# A minibinder against a Blastococcus DUF3168 domain-containing protein

The binder covered a surface made mostly of loops, along with a neighbouring helix, on a DUF3168 domain-containing protein from Blastococcus. All structures were computer models, and each effect on binding was predicted by evaluating the modelled interface rather than measured.

Target sequence: MISSALLQYLDSIGIVVYGRTGNDAFLEDLPDQPVAAVAAFTRPGGADTDGGHGYDEPAVQFLVRGNKANPATPGRARAGYTRAVAIRDALHGLSGVTIAEGTDDEVYVVQCLATQSEPTNIGDDPDDRPRWSVPFRLEVYRPTALRP

Starting binder: GWFVIYYDDDDFSNSDEFETMKEALAKARELIKEYGEDIEIYVFSEADYEKQGYNYWNLPPAKELIKEQ

Modelled complex:
């Protein structure tokens, strides 16, 4: 699953905590807690691939929620922005690499591109917590059970 | 063991592990002094973490543990 593979990669470079103690990154869900949290959503899209070679063009959207009480957040709406930028910068232009290697989510990334120049503020939730969207489009090859 | 999970000035998560609750709470007090009273911070044991199914945020906030009842 491409969104899980990307979260594993972001965990490996210290941007999120995924699937281990202190987890703040979530697959297909942005829970009410912790306050500062990241969610990755896989979107269907791209070319239909045949013949078991595993080519796909998925889209992934990250949502980043900030904690407005964080003292490093100047102004009203910037909480979570630095982390959202870090996600964008870590993944934008990622190419020619295998991520989530040795897991069920292992995938070769041909290219990963952010579709926006910076994170998009999508407004606060009801608890006054800012949220940022960071969308990507990818070209990937994944292992298939038909070709171990 | 006892874990301290806290979020720094840029909302990045950080984790420390200690052998005792006393050590974990001492770390939490230092973090509150450094980052302020509104820091997002959690202190919990490994047993409590397992009981909560990775939902450490369901445990009392570290500030309440520090205050004692």
């Amino acid at each position: 699953m491409i969104s899980s593979a990307l979260l594993q990669y972001l965990d490996s470079i210290g941007i999120v905590v995924y699937g281990r103690t202190g987890n703040d990154a979530f697959l297909e869900d942005l829970p009410d807690q912790p306050v500062a949290a990241v969610a990755a959503f896989t979107r269907p899209g791209g070319a239909d691939t045949d013949g078991g070679h595993g080519y796909d063009e998925p889209a992934v959207q990250f949502l980043v929620r900030g904690n407005k009480a964080n003292p490093a957040t100047p102004g009203r709406a910037r909480a979570g922005y630095t982390r959202a930028v870090a996600i964008r910068d870590a993944l934008h232009g990622l190419s020619g690499v295998t991520i989530a290697e040795g897991t069920d989510d292992e995938v070769y990334v041909v290219q990963c591109l952010a579709t926006q120049s910076e994170p998009t503020n999508i407004g606060d939730d009801p608890d006054d917590r800012p949220r940022w969207s960071v969308p990507f489009r990818l070209e990937v090859y994944r292992p298939t059970a038909l070709r171990p | 063991g006892w874990f301290v999970i806290y979020y720094d000035d840029d909302d990045f998560s950080n984790s420390d592990e200690f052998e005792t609750m006393k050590e974990a709470l001492a770390k939490a007090r230092e973090l509150i002094k450094e980052y302020g009273e509104d820091i997002e911070i959690y202190v919990f044991s490994e047993a409590d973490y397992e009981k909560q199914g990775y939902n450490y945020w369901n445990l009392p906030p570290a500030k309440e543990l520090i205050k004692e009842q």

The binder's acidic loop, Tyr7 to Phe12, lay against target Gly66 to Ala72 and Gly80 to Arg83. Binder Glu40 met target Val35 and Ala36, while several aromatic side chains lined the target's Thr21 to Asn23 loop. Each mutant was built on and compared with the incumbent, the best design up to that point. Replacements always refer to the binder.

## The acidic loop and its flanks

D11Y was predicted to bind worse than the starting design. Asp11 had hydrogen-bonded to target Asn70 and the backbone of Asn67 and Gly80, and the mutant could not be placed reliably. A bulky ring is probably a poor substitute for a compact carboxylate among these polar groups.

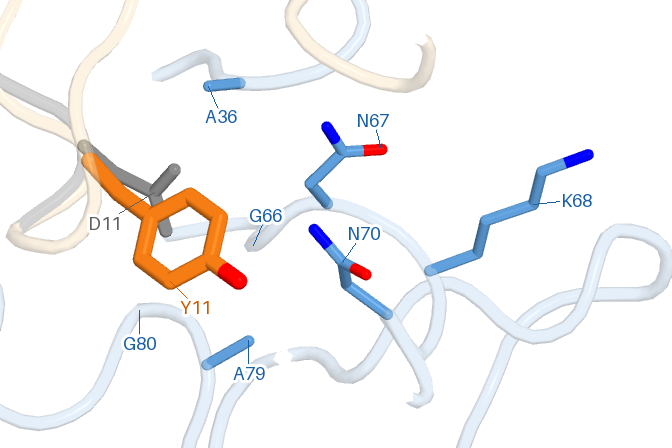
D11Y near target Asn67, Asn70 and Gly80, with the old side chain gray, the new one orange and target residues blue. Each close-up shows one of several predicted models, with close polar atoms joined by dashes; the description keeps to bonds found in a majority of the models.

F44L made no appreciable difference to the calculation and was not kept. Phe44 had rested on target Thr21 from the binder's third strand. The mutant's pose was uncertain, so whether leucine preserved that packing remained open.

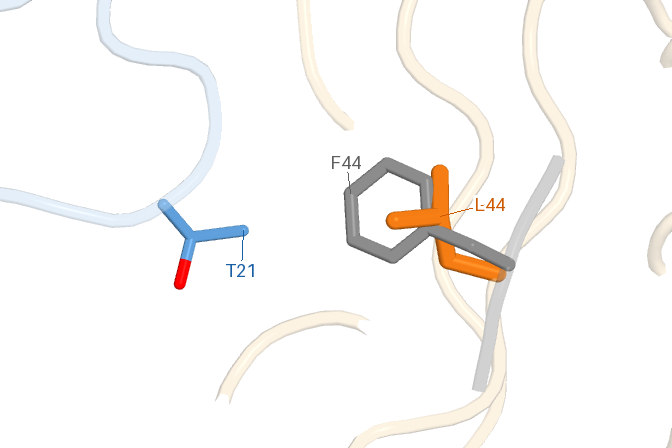
F44L beside target Thr21.

With F12Y+S13A+Y54V, the modelled interface deteriorated. Phe12 had packed against target Ile15, Arg83 and Ala86, whereas Ser13 and Tyr54 only grazed the target. An added hydroxyl might suit that largely nonpolar contact poorly, but no dependable pose emerged and the replacements could not be separated.

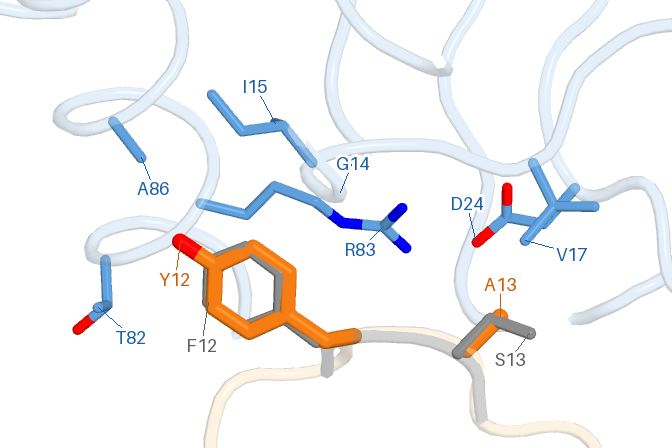
F12Y and S13A near target Ile15, Asp24, Arg83 and Ala86.

The calculation disfavored D10N+D11N+E40R, which also lacked a convincing pose. Binder Asp10 had lain on target Thr82, and Asp11 and Glu40 had both bonded to target backbone. Losing carboxylates, which are strong hydrogen-bond acceptors, was a plausible cause.

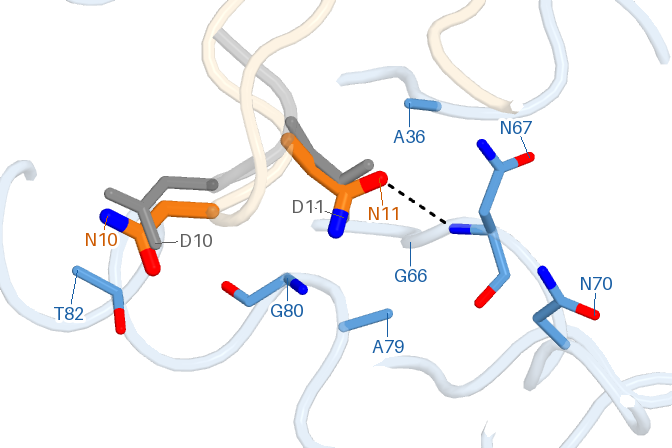
D10N and D11N near target Asn67, Asn70, Gly80 and Thr82.

S13A alone was predicted to bind worse, with no settled placement. Ser13 had only brushed target Val17, Gly22, Asp24 and Arg83, which hardly explains the loss. This replacement may therefore have contributed to the earlier F12Y+S13A+Y54V result.

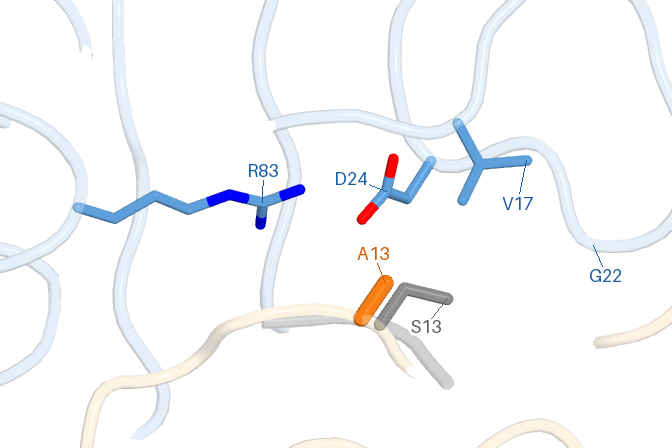
S13A near target Val17, Gly22, Asp24 and Arg83.

E40Y made the modelled interface deteriorate. Glu40 had reached from a binder loop to the backbone of target Val35 and Ala36. Tyrosine presumably could not reproduce those hydrogen bonds, although the pose was too uncertain to show this.

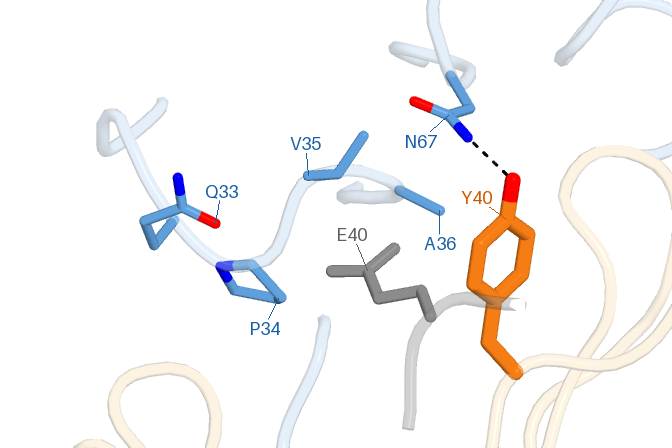
E40Y beside target Val35 and Ala36.

D11F+Y35F+Y42W was disfavored and gave no trustworthy pose. Binder Tyr35 had made no steady contact, and Tyr42 had just skimmed target Gln33 and Pro34. Suspicion fell mainly on Phe11, whose ring cannot form the aspartate's hydrogen bonds.

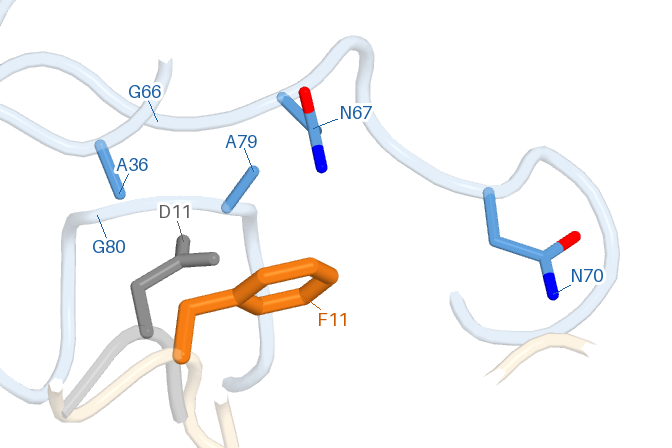
D11F among target Asn67, Asn70 and Gly80.

D10P was predicted to bind far better and became the incumbent. Where Asp10 had rested on target Thr82, Pro10 packed against Thr73 and Ala79 and made main-chain hydrogen bonds with Asn67 and Gly80. Binder Tyr7 and Asp9 also gained backbone bonds to target Asn67, while Asp11 lost its bond there. Proline restricts backbone rotation, so it may have held the loop in a better-fitting shape while supplying a nonpolar surface.

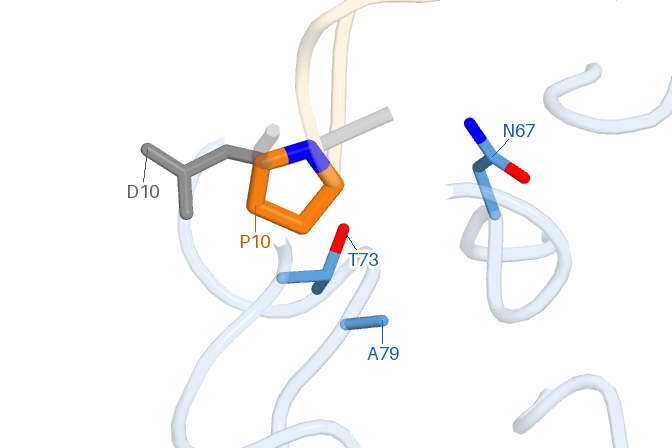
D10P near target Asn67, Thr73 and Ala79, with the old binder laid onto the new pose.

## Around the target's Thr21 loop and across the interface

The modelled interface improved with S15Q+Y54R+N55R, which was carried forward. Ser15 had made no steady contact, but the longer Gln15 bonded to the backbone of target Thr21. Arg54 traded the tyrosine's contacts with target Gly19, Arg20 and Asn23 for a bond to the Gly19 backbone, and position 55 stayed clear of the target. Long hydrogen-bond donors may suit this loop's exposed carbonyls, though no replacement was tested alone.

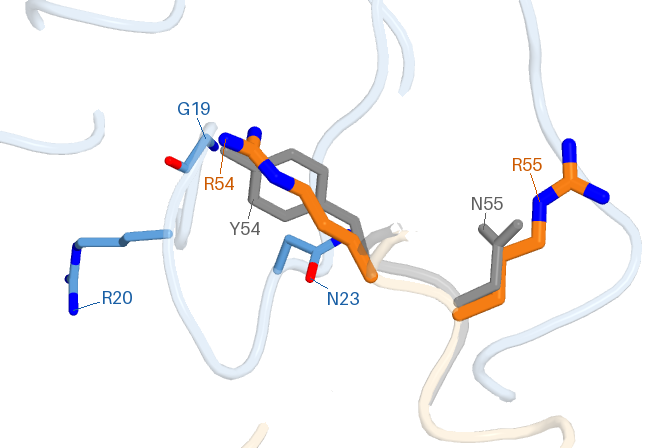
Y54R and N55R near target Gly19, Arg20 and Asn23.

D11E+D38E+R54Q was predicted to bind far worse. In the incumbent, Asp11 bonded to the target backbone from Gly80 to Arg83, and Glu11 kept most of this. Glu38 gained packing on target Pro71, but Gln54 lost the Gly19 bond and Pro10 lost its bond to Gly80. A displaced acidic loop, the missing arginine or both could have been responsible.

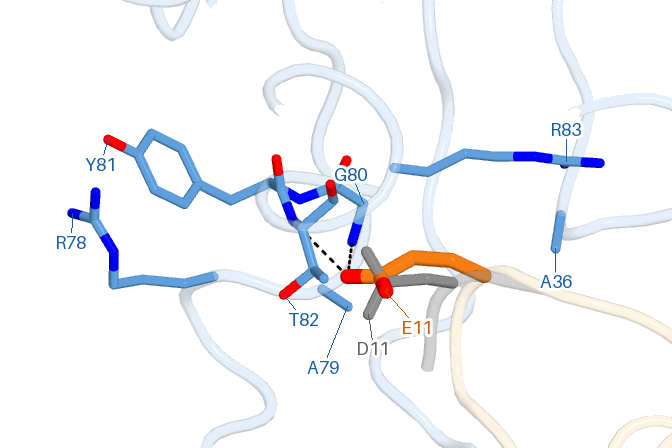
D11E beside target Gly80, Tyr81, Thr82 and Arg83.

F3W+R54Y+I66L was strongly disfavored. Trp3 packed on target Thr21 as Phe3 had, and binder position 66 remained out of contact. Tyr54 gave up the Gly19 bond and only grazed target Asn23, while binder Tyr49 lost its bond to the Thr21 backbone. Removing Arg54 seemed the likeliest cause.

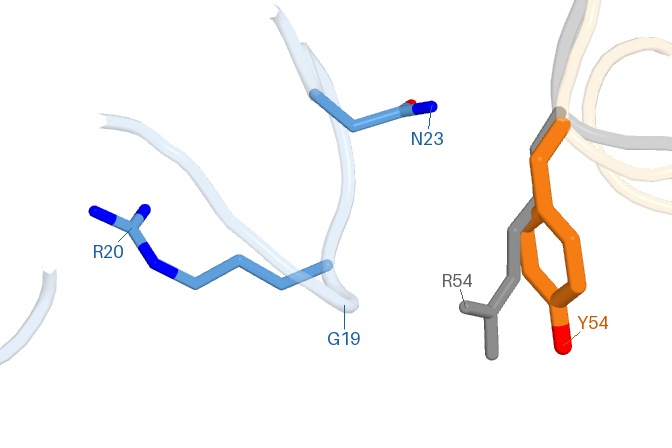
R54Y near target Gly19, Arg20 and Asn23.

The calculation favored F3W+Y7W+N58D, making it the new incumbent. Trp3 again lay on target Thr21, and position 58 made no steady contact. Trp7 kept the tyrosine's packing on target Pro34 and Ala36 but left Val35, and its backbone bond moved from Asn67 to Asn70. Binder Pro10, Tyr35 and Asp38 gained packing on target Arg76, Ala72 and Pro71 respectively, although Pro10 and Asp11 lost some hydrogen bonding. The larger ring may have reseated the loop, but its share was not isolated.

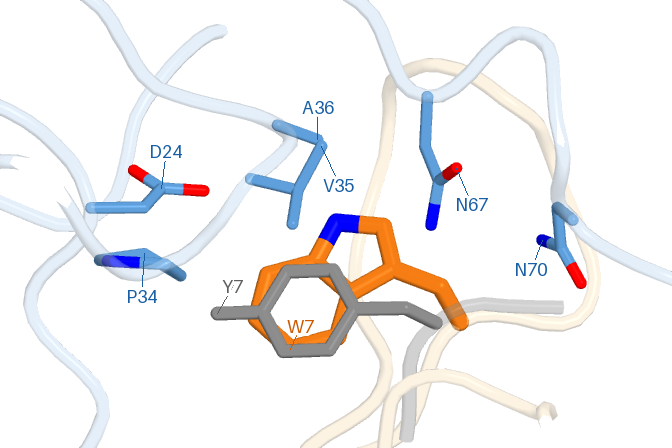
Y7W near target Pro34, Val35, Ala36, Asn67 and Asn70.

With D8E+E40V+F44W, the modelled interface deteriorated sharply and no reliable pose remained. Binder Asp8 had been marginal, and Phe44 had packed on target Thr21. Glu40 had bonded to target Asn67 and the Val35 and Ala36 backbone, which a valine side chain cannot do, making that replacement the main suspect.

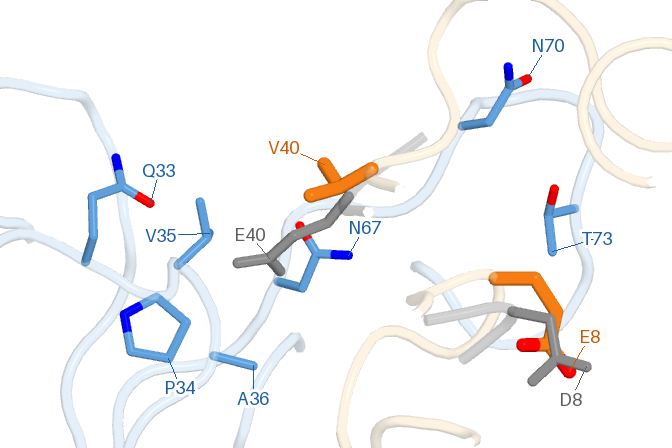
E40V and D8E near target Val35, Ala36, Asn67 and Asn70.

D9G+F44Q+Y49L was predicted to bind much worse. Gly9 kept the backbone bond to target Asn70, but Gln44 lost the packing on Thr21. Leu49, in the binder's second helix, scarcely reached Thr21 and lacked the tyrosine's bonds to target Arg20, Thr21 and Asn23. Stripping both rings and a hydroxyl from this patch probably accounted for much of the decline.

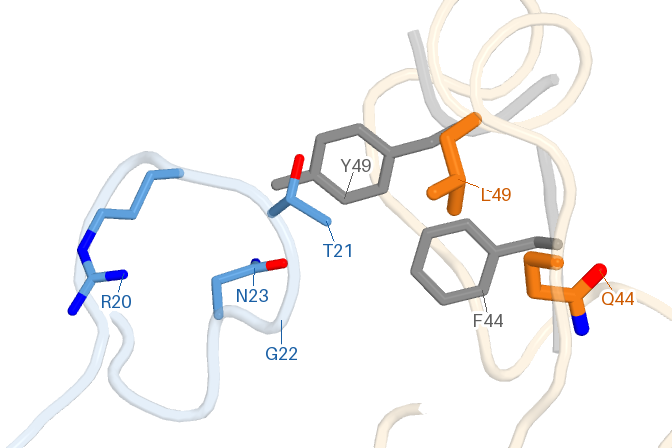
Y49L and F44Q beside target Arg20, Thr21, Gly22 and Asn23.

## The target's helix and the Pro34 patch

P10K was disfavored. Lys10 lay on target Thr82, as the original aspartate had, losing the proline's bond to Asn67 and its packing on Thr73, Arg76 and Ala79. Binder Trp7 and Asp9 also lost their backbone bonds to target Asn70, though Asp8 gained one. Since either charge fared worse here, proline's shape was the likely advantage.

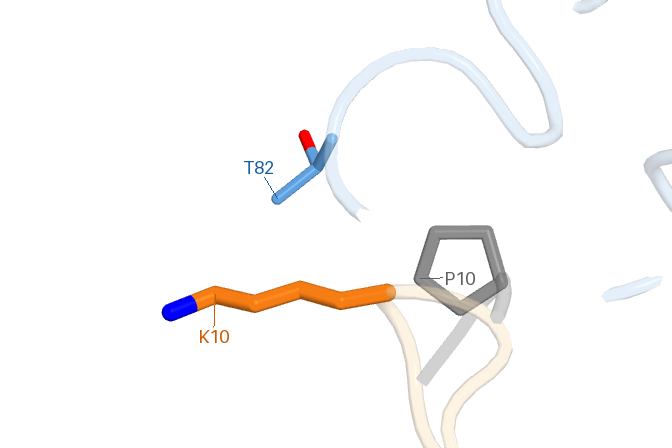
P10K beside target Thr82, with the old binder laid onto the new pose.

The modelled interface deteriorated greatly with D11L+Y35M+Y49F, whose placement was unresolved. Leu11 could not supply the side-chain bonds to the backbone of target Gly80, Thr82 and Arg83. Phe49 lacked the hydroxyl that had engaged the Thr21 loop, and Met35 replaced a ring resting on target Ala72. Any of these could have contributed.

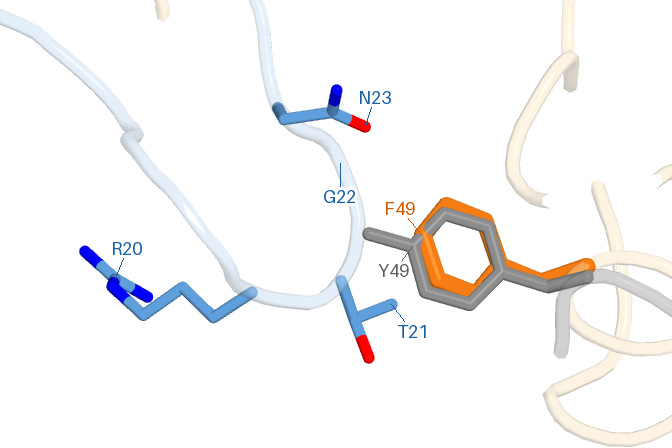
Y49F beside target Arg20, Thr21 and Asn23.

I5L+D11E+R54L was predicted to bind far worse. Leu5 still packed on target Gly22, and Glu11 kept the aspartate's contacts while adding Tyr81 and more contact with Thr82. However, Leu54 lost the Gly19 bond, and binder Glu40 and Tyr56 lost bonds to target Ala36 and Gly22. As before, the effect of lengthening position 11 could not be separated from that of removing Arg54.

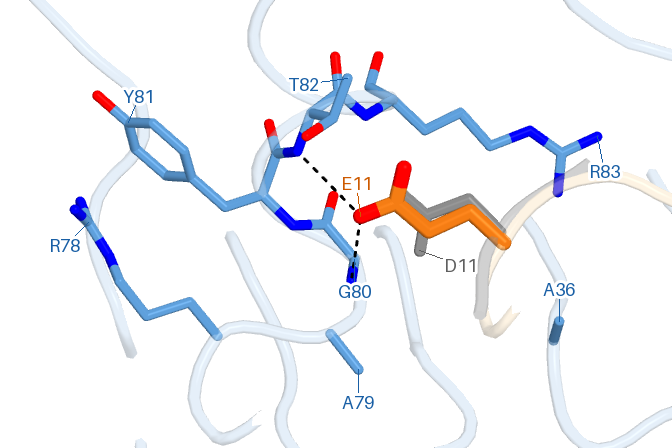
D11E beside the target segment from Gly80 to Arg83.

The calculation heavily disfavored D9E+E40R+Y42W and found no dependable pose. Binder Asp9 had used its backbone to reach target Asn70, while Tyr42 had bonded to Gln33 and packed on Pro34. Arg40 put a donor where an acceptor had met the target backbone, a likely mismatch, and Trp42 may have added crowding.

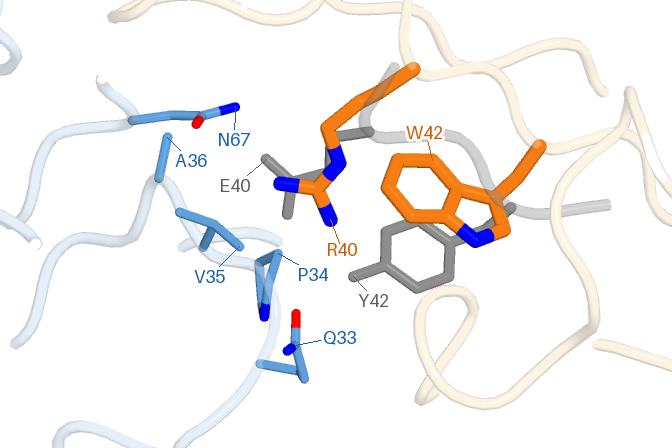
E40R and Y42W near target Gln33, Pro34, Val35 and Ala36.

D9G+D11P+D38S was predicted to bind far worse, and its pose was uncertain. Gly9 had preserved its bond to target Asn70 in an earlier mutant, and Ser38 shortened a side chain lying on target Pro71. Pro11 removed the carboxylate and constrained the backbone, probably disrupting the bonds to the target helix.

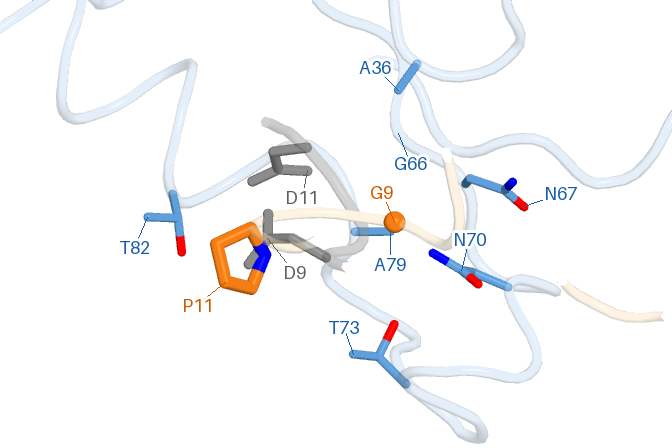
D11P and D9G near target Asn67, Asn70 and Thr82, with the mutant laid onto the earlier design's pose.

## What the target wanted

The best design carried F3W+Y7W+D10P+S15Q+Y54R+N55R+N58D. It had a confidently modelled interface and was predicted to bind far better than the start.

Its sequence: GWWVIYWDDPDFSNQDEFETMKEALAKARELIKEYGEDIEIYVFSEADYEKQGRRYWDLPPAKELIKEQ

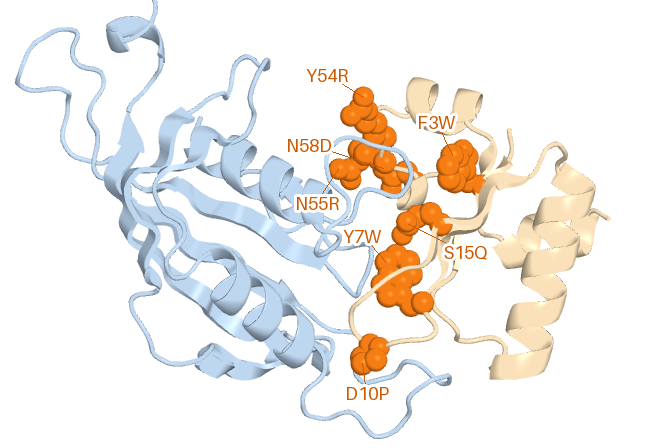
The final complex, with the target pale blue, the binder pale orange and side chains differing from the start as orange spheres.

The predictions favored a shaped binder loop, with proline at 10 against target Thr73, Arg76 and Ala79, and a short carboxylate at 11 bonding to the backbone around Gly80 to Arg83. They also favored glutamate at 40 for the target's Val35 and Ala36 backbone, and retention of Ser13.

Evidence elsewhere came from combined replacements. It supported tyrosine at 49 and arginine at 54 for hydrogen bonds to the target's Gly19 to Asn23 loop, and accommodated tryptophan at 3 and 7 over target Thr21 and Pro34. Binder Tyr56 and Trp57 also lined the interface but were never varied.

The changes to avoid, by these predictions, were a charged residue in place of Pro10, any tested substitute for Asp11 or Glu40, and loss of the hydrogen-bonding side chains at 49 and 54.